# Mutating an antibody Fv against Culex pipiens sterol carrier protein 2

Target, sterol carrier protein 2 from the Culex pipiens complex: MSLKSDEVFAKIAKRLENIDPANRQVQQVYKFRITKDGKVVKNWVMDLKAVKLTESDGDAEATLIMDDEIMFAIGTGAMPAKEAMAQDKMEVEGQVELIFLLEPFIASLK

Starting Fv, with VH and VL each numbered sequentially: VH: QVQLVQSGAEVKETGESLNISCKVSGNRFTNYAISWVRQMPGNGLEWMGRILLRDSKTNYRPSFQGHVTISADKSTSTAYLQWRSLKASDTAMYYCARQLASKYKGEYYYRTFLIWGQGTMVTVSS VL: EIVMTQSPLTLPVTPGAPASISCRSSQSLVNSNGFNYLDWYLQKPGQSPQLLIYLASYRFSGVPDRFSGSGSGTDFTLKISRVEAEDVGVYYCMQYLKLNDFGQGTRLEIK

Co-folded model of the target and the binder:
Amino acid sequence: MSLKSDEVFAKIAKRLENIDPANRQVQQVYKFRITKDGKVVKNWVMDLKAVKLTESDGDAEATLIMDDEIMFAIGTGAMPAKEAMAQDKMEVEGQVELIFLLEPFIASLK
Amino acid sequence: QVQLVQSGAEVKETGESLNISCKVSGNRFTNYAISWVRQMPGNGLEWMGRILLRDSKTNYRPSFQGHVTISADKSTSTAYLQWRSLKASDTAMYYCARQLASKYKGEYYYRTFLIWGQGTMVTVSS
Amino acid sequence: EIVMTQSPLTLPVTPGAPASISCRSSQSLVNSNGFNYLDWYLQKPGQSPQLLIYLASYRFSGVPDRFSGSGSGTDFTLKISRVEAEDVGVYYCMQYLKLNDFGQGTRLEIK
Repeated sequence: MSLKSDEVFAKIAKRLENIDPANRQVQQVYKFRITKDGKVVKNWVMDLKAVKLTESDGDAEATLIMDDEIMFAIGTGAMPAKEAMAQDKMEVEGQVELIFLLEPFIASLK
Repeated sequence: QVQLVQSGAEVKETGESLNISCKVSGNRFTNYAISWVRQMPGNGLEWMGRILLRDSKTNYRPSFQGHVTISADKSTSTAYLQWRSLKASDTAMYYCARQLASKYKGEYYYRTFLIWGQGTMVTVSS
Repeated sequence: EIVMTQSPLTLPVTPGAPASISCRSSQSLVNSNGFNYLDWYLQKPGQSPQLLIYLASYRFSGVPDRFSGSGSGTDFTLKISRVEAEDVGVYYCMQYLKLNDFGQGTRLEIK
């Protein structure tokens, strides 16, 4: 299935290929659970410890749950993640504080 | 856009019961808490308690335990603050606030108040 | 219960001048994960409170960068680099490590 958020995850994958291991600011494991019409359509694990992105429903310290269009808006800078949480566009499971560590990483995707 | 809309102002007498409400609109998820905060005339903010909308689990500040009841109707995304018998000292502005919550290792943790209702003024005369 | 103590309780400020508000907690608000569970809220006259700063130092969306939070453990500070007329109101710190407790508030006034 072709999703708008696939473009964002492609950027993430490319960024992780070029990351300097000695200059990592965030070393946490995040899962993105992407929905469409209320149903989960894709899962991504962004493992910033191992510095890799996989399409899988694996383990994570924090899981972000949102519609495809919301993930696209966050990844392109059209919507801040914390605004998405405040406006109930995203649900978080696990250690919610870890989402706030992602802001510099998301900004760097531009 | 998520909004918290509270029921209208109330003028009551001591000994009467009261139920005020806080409806969350524009909401997709129920994995959050609604906290109630009291502000007595000329005074600061005081947290009273909260309810997790998903499972109706409550936490109260001990001083409010037994004096008020916090409940929710998940089907309408509405939280309630209830008194069985009002006291004159219950005269205050009452705010609801949507509180960030998440589940981690089998437990819910509660964080920042992200969005606040407009407030409900309750006046209790003796 | 964690006792939250703010100072000063009233803060008259000339427009354009800096302002600083202190908040102290009776227990440490830092968790094993390194985060300090302390927010700052502003209640403008006649309005509901609004979030300014979360986790001691993170500005909420839409909050001007003249607002900054700092501190750790039991001592926290909210600073406004240049006070504007629209900043008038009562500022509250709030801890959320164990239940929730507000400070008594600091009323910022233009003099």

All structures and binding effects described here come from computational prediction, not laboratory measurement.

## 1. VL L55F/F60K

Is the VL L55F/F60K variant predicted to bind less or more avidly than the starting design, our first incumbent?

Result: Less avidly. In CDR-L2, VL L55 rests against target E97 and F100, and VL F60 against A86. The variant cannot be placed reliably, so its contacts are unknown. Phenylalanine may crowd the first site, or lysine may suit the nonpolar second site poorly.

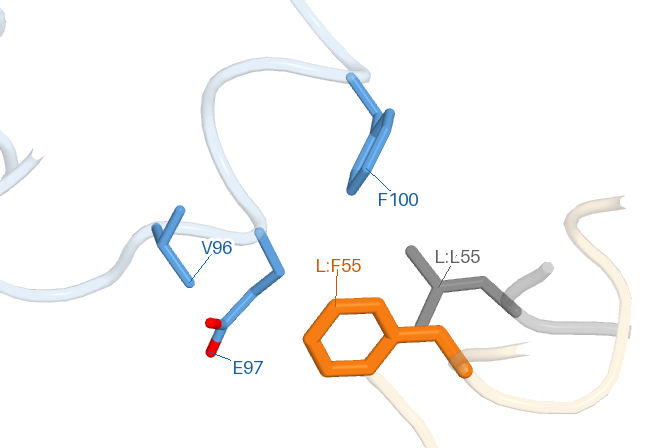
VL L55F near target V96, E97 and F100, with the old side chain gray, the new one orange and target residues blue. Each close-up shows one of several predicted models, with close polar atoms joined by dashes; a bond that most other predictions lack is treated as absent in the text.

## 2. VH R98L and VL F35I/S61R

Should VH R98L with VL F35I/S61R be considered a predicted downgrade from the incumbent?

Result: Yes, a large downgrade. VH R98 forms a salt bridge with target D88, which leucine cannot do. VL F35 lies against target E97 and L101, while VL S61 only grazes K82 and E83. Losing the charge pair and the ring could both be costly, but no dependable pose emerges to confirm this.

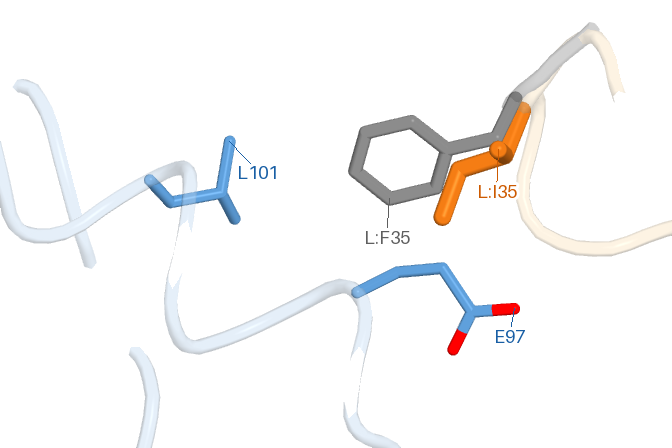
VL F35I, overlaid on the earlier design's pose, near target E97 and L101.

## 3. VL R59K/F60L

Is VL R59K/F60L a predicted improvement over the incumbent?

Result: No, a step backward. VL R59 hydrogen-bonds through its backbone to target K82, and VL F60 covers A86. Both mutations are conservative, yet the binding mode becomes uncertain. Both variants that replace VL F60 fare worse, hinting that its ring matters, though neither changes it alone.

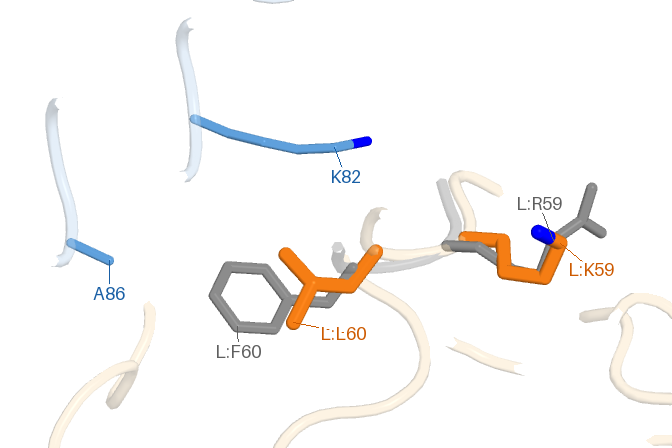
VL F60L/R59K, overlaid on the earlier design's pose, near target K82 and A86.

## 4. VH F29T and VL Y37N

Before VH F29T with VL Y37N goes on the order sheet, is it expected to hurt binding?

Result: Yes, predicted binding suffers. VH F29 in CDR-H1 spreads across target D88, M90 and E91, and VL Y37 hydrogen-bonds to E97. The shorter replacements probably cover less surface and reach less far, although the variant's pose is too uncertain to tell. The starting design remains the incumbent.

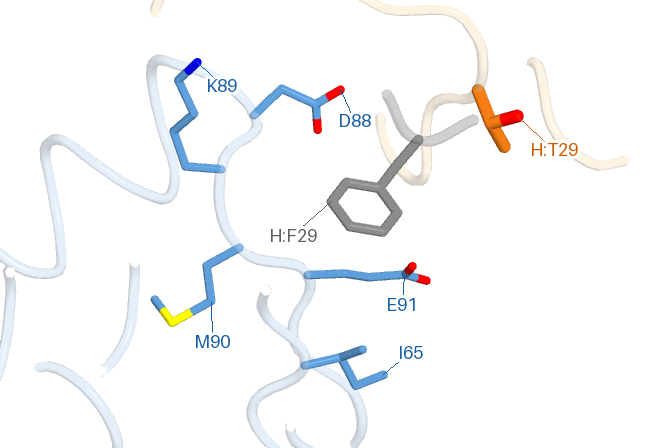
VH F29T, overlaid on the earlier design's pose, near target I65, D88, K89, M90 and E91.

## 5. VH Y109F/R111W and VL N33K

Is predicted binding enhanced by VH Y109F/R111W with VL N33K?

Result: Yes, enhanced, and this variant becomes the incumbent. In CDR-H3, VH R111W trades a salt bridge with target E97 for packing against the hydrophobic helical residues M85, V96 and F100. VL N33 only brushes E97, whereas lysine reaches a salt bridge with target E61 and a hydrogen bond with Q28. VL N31 gains a hydrogen bond to E97, while VH V2 and VH Y104 lose theirs. VH 109 has no lasting contact either way. Nonpolar burial and the new charge pair are both plausible sources of the gain.

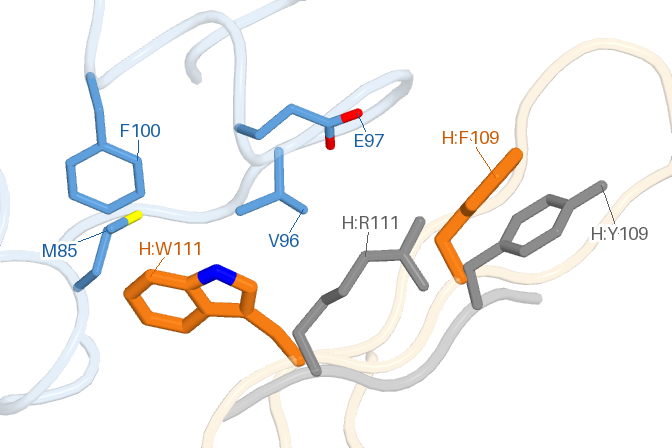
VH R111W/Y109F near target M85, V96, E97 and F100.

## 6. VH S102A/Y108W/L114W

How would you characterise the modelled impact of VH S102A/Y108W/L114W on the bound state?

Result: The modelled complex is stabilised, and all these mutations carry forward. VH L114 hardly reaches target A86, but tryptophan covers M85, A86 and F100, the last of which VH W111 vacates. VH S102A gives up packing on target E93 and a hydrogen bond to the G94 backbone, and VH 108 makes no persistent contact. VH V2 and VH Y104 recover their hydrogen bonds. Fuller coverage of the hydrophobic patch is a likely explanation, though it is not tested alone.

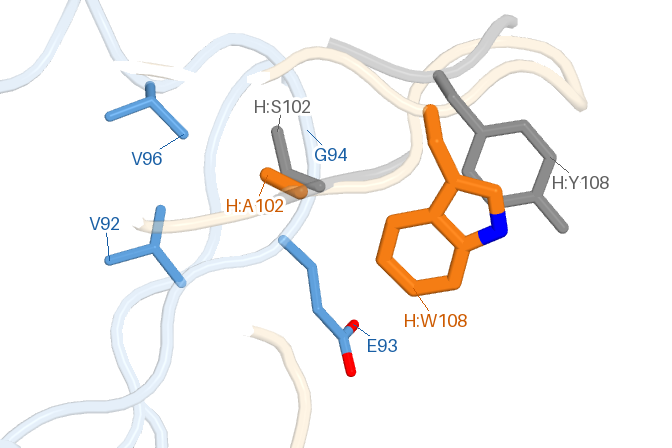
VH S102A/Y108W near target V92, E93, G94 and V96.

## 7. VH N31Y and VL R59Y

Is VH N31Y with VL R59Y predicted to bind less or more avidly than the incumbent?

Result: Less avidly. VH N31 sits against target E91, which the bulkier tyrosine scarcely touches. VL Y59 keeps the backbone hydrogen bond to target K82, and VH W111 regains F100. A compact polar residue may fit better beside E91, but these modest changes explain the loss only partly.

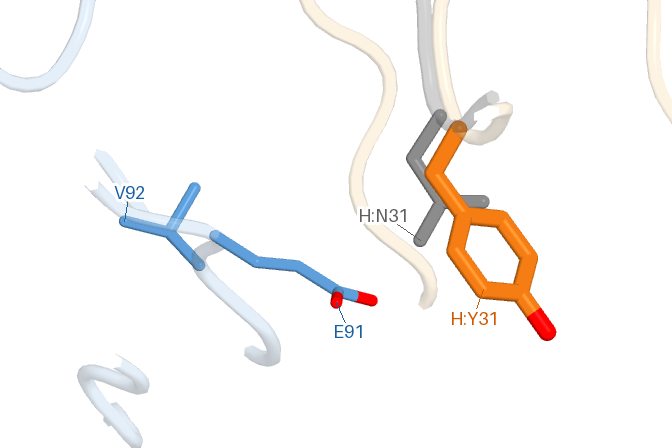
VH N31Y near target E91 and V92.

## 8. VH R28H/Y104F and VL Y58N

Does VH R28H/Y104F with VL Y58N count as a predicted downgrade?

Result: Yes, a downgrade. Histidine at VH 28 keeps the backbone bond to target D88 but loses arginine's salt bridge with D67. VH F104 still packs against target G94 and Q95, but lacks the hydroxyl that bonds to Q95. VL Y58N gives up contact with target F100. Each mutation removes an interaction, so the cost may be shared.

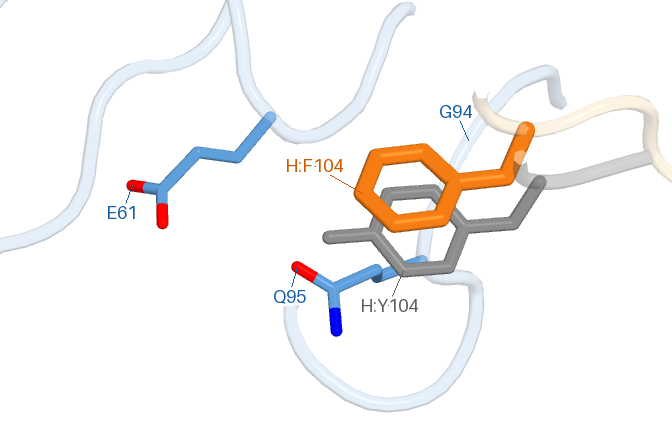
VH Y104F near target E61, G94 and Q95.

## 9. VH L100I/K103R/W111Y

Does VH L100I/K103R/W111Y improve on the incumbent's predicted binding?

Result: No, it is about on par, and the incumbent stays. VH Y111 preserves tryptophan's packing against target V96 and E97 and adds a hydrogen bond to E97, while VH L100I loses contact with V96. VH K103R keeps its bond to target G94, which joins the two backbones. Small gains and losses may cancel, and either aromatic residue appears workable at VH 111.

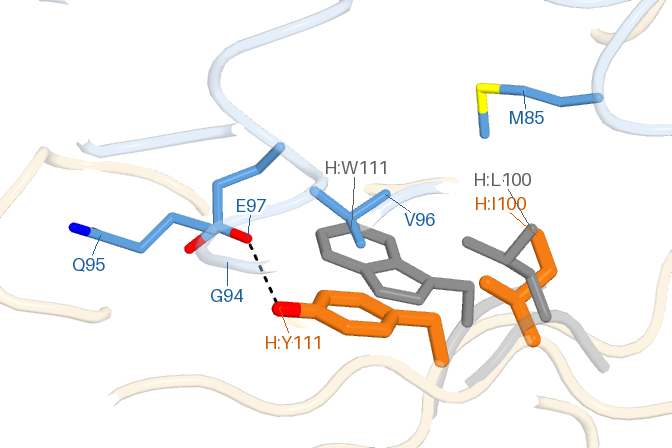
VH W111Y/L100I near target M85, G94, Q95, V96 and E97.

## 10. VH F29R and VL N31H

Would VH F29R with VL N31H be expected to hurt binding?

Result: No, it is essentially neutral in the prediction and is not adopted. Arginine at VH 29 trades the ring's broad packing for a salt bridge with target D88 and hydrogen bonds to the M85 and M90 backbones. Neighbouring VH T30 and VH N31 gain bonds to E91. However, VL H31 loses the hydrogen bond to target E97, VH V2 leaves Q87, and VH R28 loses its bridge to D67. The rearrangement seems to come out even.

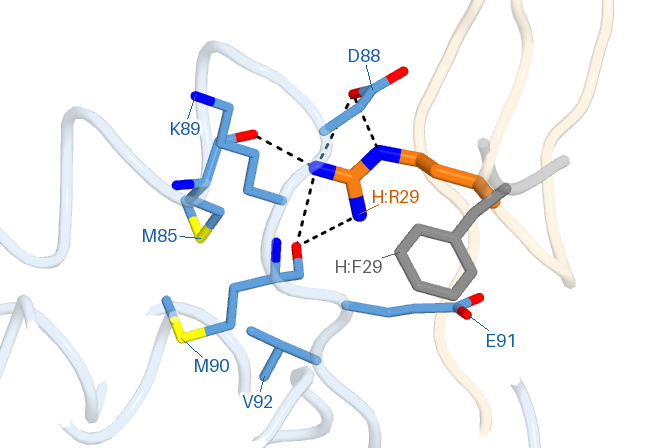
VH F29R near target M85, D88, K89, M90, E91 and V92.

## 11. VH L53M/L100V

Does VH L53M/L100V enhance predicted binding?

Result: Yes, it does, making this the new incumbent. VH 53 in CDR-H2 has no lasting target contact as either residue. VH L100 packs against target V96, whereas valine only skims M85 and V92. The contacts do not explain the gain. A smaller residue might help CDR-H3 settle, but that is conjecture.

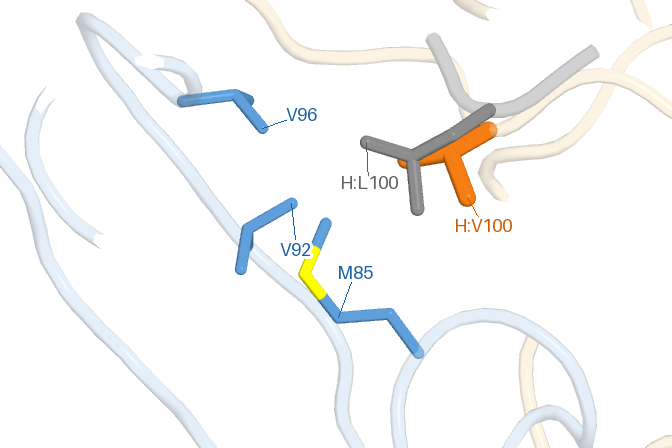
VH L100V near target M85, V92 and V96.

## 12. VH R28K/F29R/A102G

What is the modelled impact of VH R28K/F29R/A102G on the bound state?

Result: The modelled complex is destabilised. Lysine at VH 28 loses arginine's contacts with target D67 and D88, and glycine at VH 102 lacks the methyl group that rests on V92. VH R29 again pairs with target D88, while VH V2 again leaves Q87. Since VH F29R is tolerated in variant 10, suspicion falls more on its companions here.

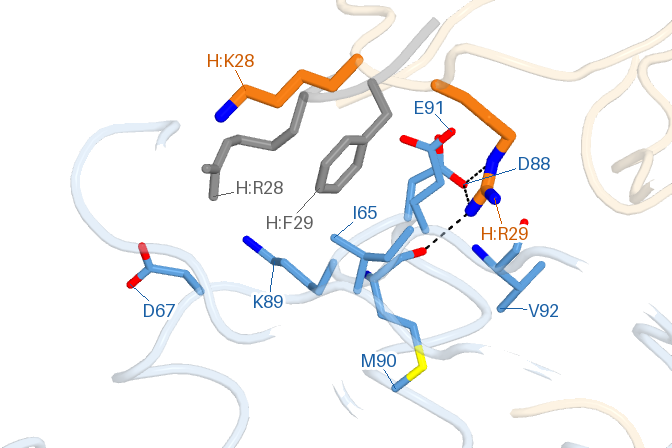
VH F29R/R28K near target I65, D67, D88, K89, M90, E91 and V92.

## 13. VH F29S/A102S and VL N31D

Is VH F29S/A102S with VL N31D expected to bind less or more avidly than the incumbent?

Result: Far less avidly. VL N31D replaces a hydrogen bond to target E97 with a nearby negative charge, which probably repels it. VH S29 keeps the backbone bond to target D88 but no longer packs against D88 or M90. VH A102S exchanges packing on target V92 for a hydrogen bond to the G94 backbone. Repulsion together with lost coverage could account for the large drop.

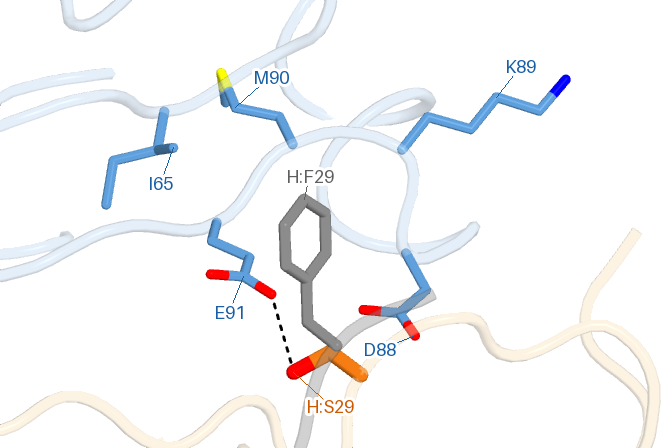
VH F29S near target I65, D88, K89, M90 and E91.

## 14. VH W111S and VL N31S/F35L

Should VH W111S with VL N31S/F35L be regarded as a predicted downgrade?

Result: Yes, a downgrade, so the incumbent stands. Serine at VH 111 hardly reaches target V96 and E97, which tryptophan covers. VL S31 loses the hydrogen bond to E97, and VL L35 retains only target L101. New packing by VH V100, VH A102 and VH Y104 apparently cannot make up for shrinking the side chains around E97.

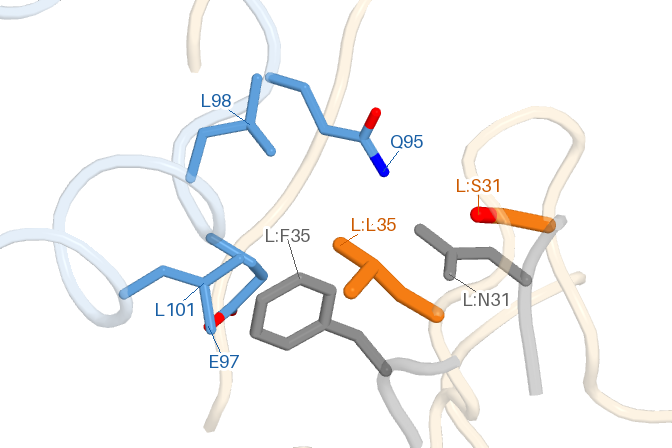
VL F35L/N31S near target Q95, E97, L98 and L101.

## The best design and what the target wants

Variant 11 is best overall, carrying VH L53M/L100V/S102A/Y108W/Y109F/R111W/L114W and VL N33K. It is predicted to bind far better than the starting design, with moderate confidence in the modelled interface.

Its sequence: VH: QVQLVQSGAEVKETGESLNISCKVSGNRFTNYAISWVRQMPGNGLEWMGRILMRDSKTNYRPSFQGHVTISADKSTSTAYLQWRSLKASDTAMYYCARQVAAKYKGEWFYWTFWIWGQGTMVTVSS VL: EIVMTQSPLTLPVTPGAPASISCRSSQSLVNSKGFNYLDWYLQKPGQSPQLLIYLASYRFSGVPDRFSGSGSGTDFTLKISRVEAEDVGVYYCMQYLKLNDFGQGTRLEIK

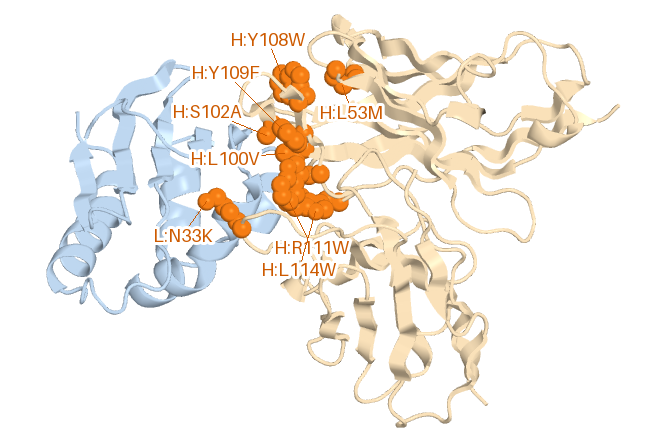
The final complex, with the target pale blue, the binder pale orange and side chains that differ from the start shown as orange spheres.

The predictions favor large aromatic side chains over the target's helical surface at M85, A86, V96, F100 and L101. Tryptophan at VH 114 and tryptophan or tyrosine at VH 111 suit this region, supported by VL F35, VL Y54, VL Y58 and VL F60. Nearby, the best design uses small nonpolar residues at VH 100 and VH 102.

For the target's acidic residues, the predictions favor positive charges or hydrogen-bond donors: VH R98 at D88, VH R28 at D67, VL K33 at E61, VH N31 at E91, and VL N31 and VL Y37 at E97. VH Y104 supplies a hydroxyl for target Q95, and VH 29 appears to need a large side chain, phenylalanine or arginine, beside D88.

The predictions argue against an acid next to target E97, against shrinking the contacting aromatics, and against replacing VH R28 or VH R98. Because every variant combines mutations, these preferences for single positions remain inferences.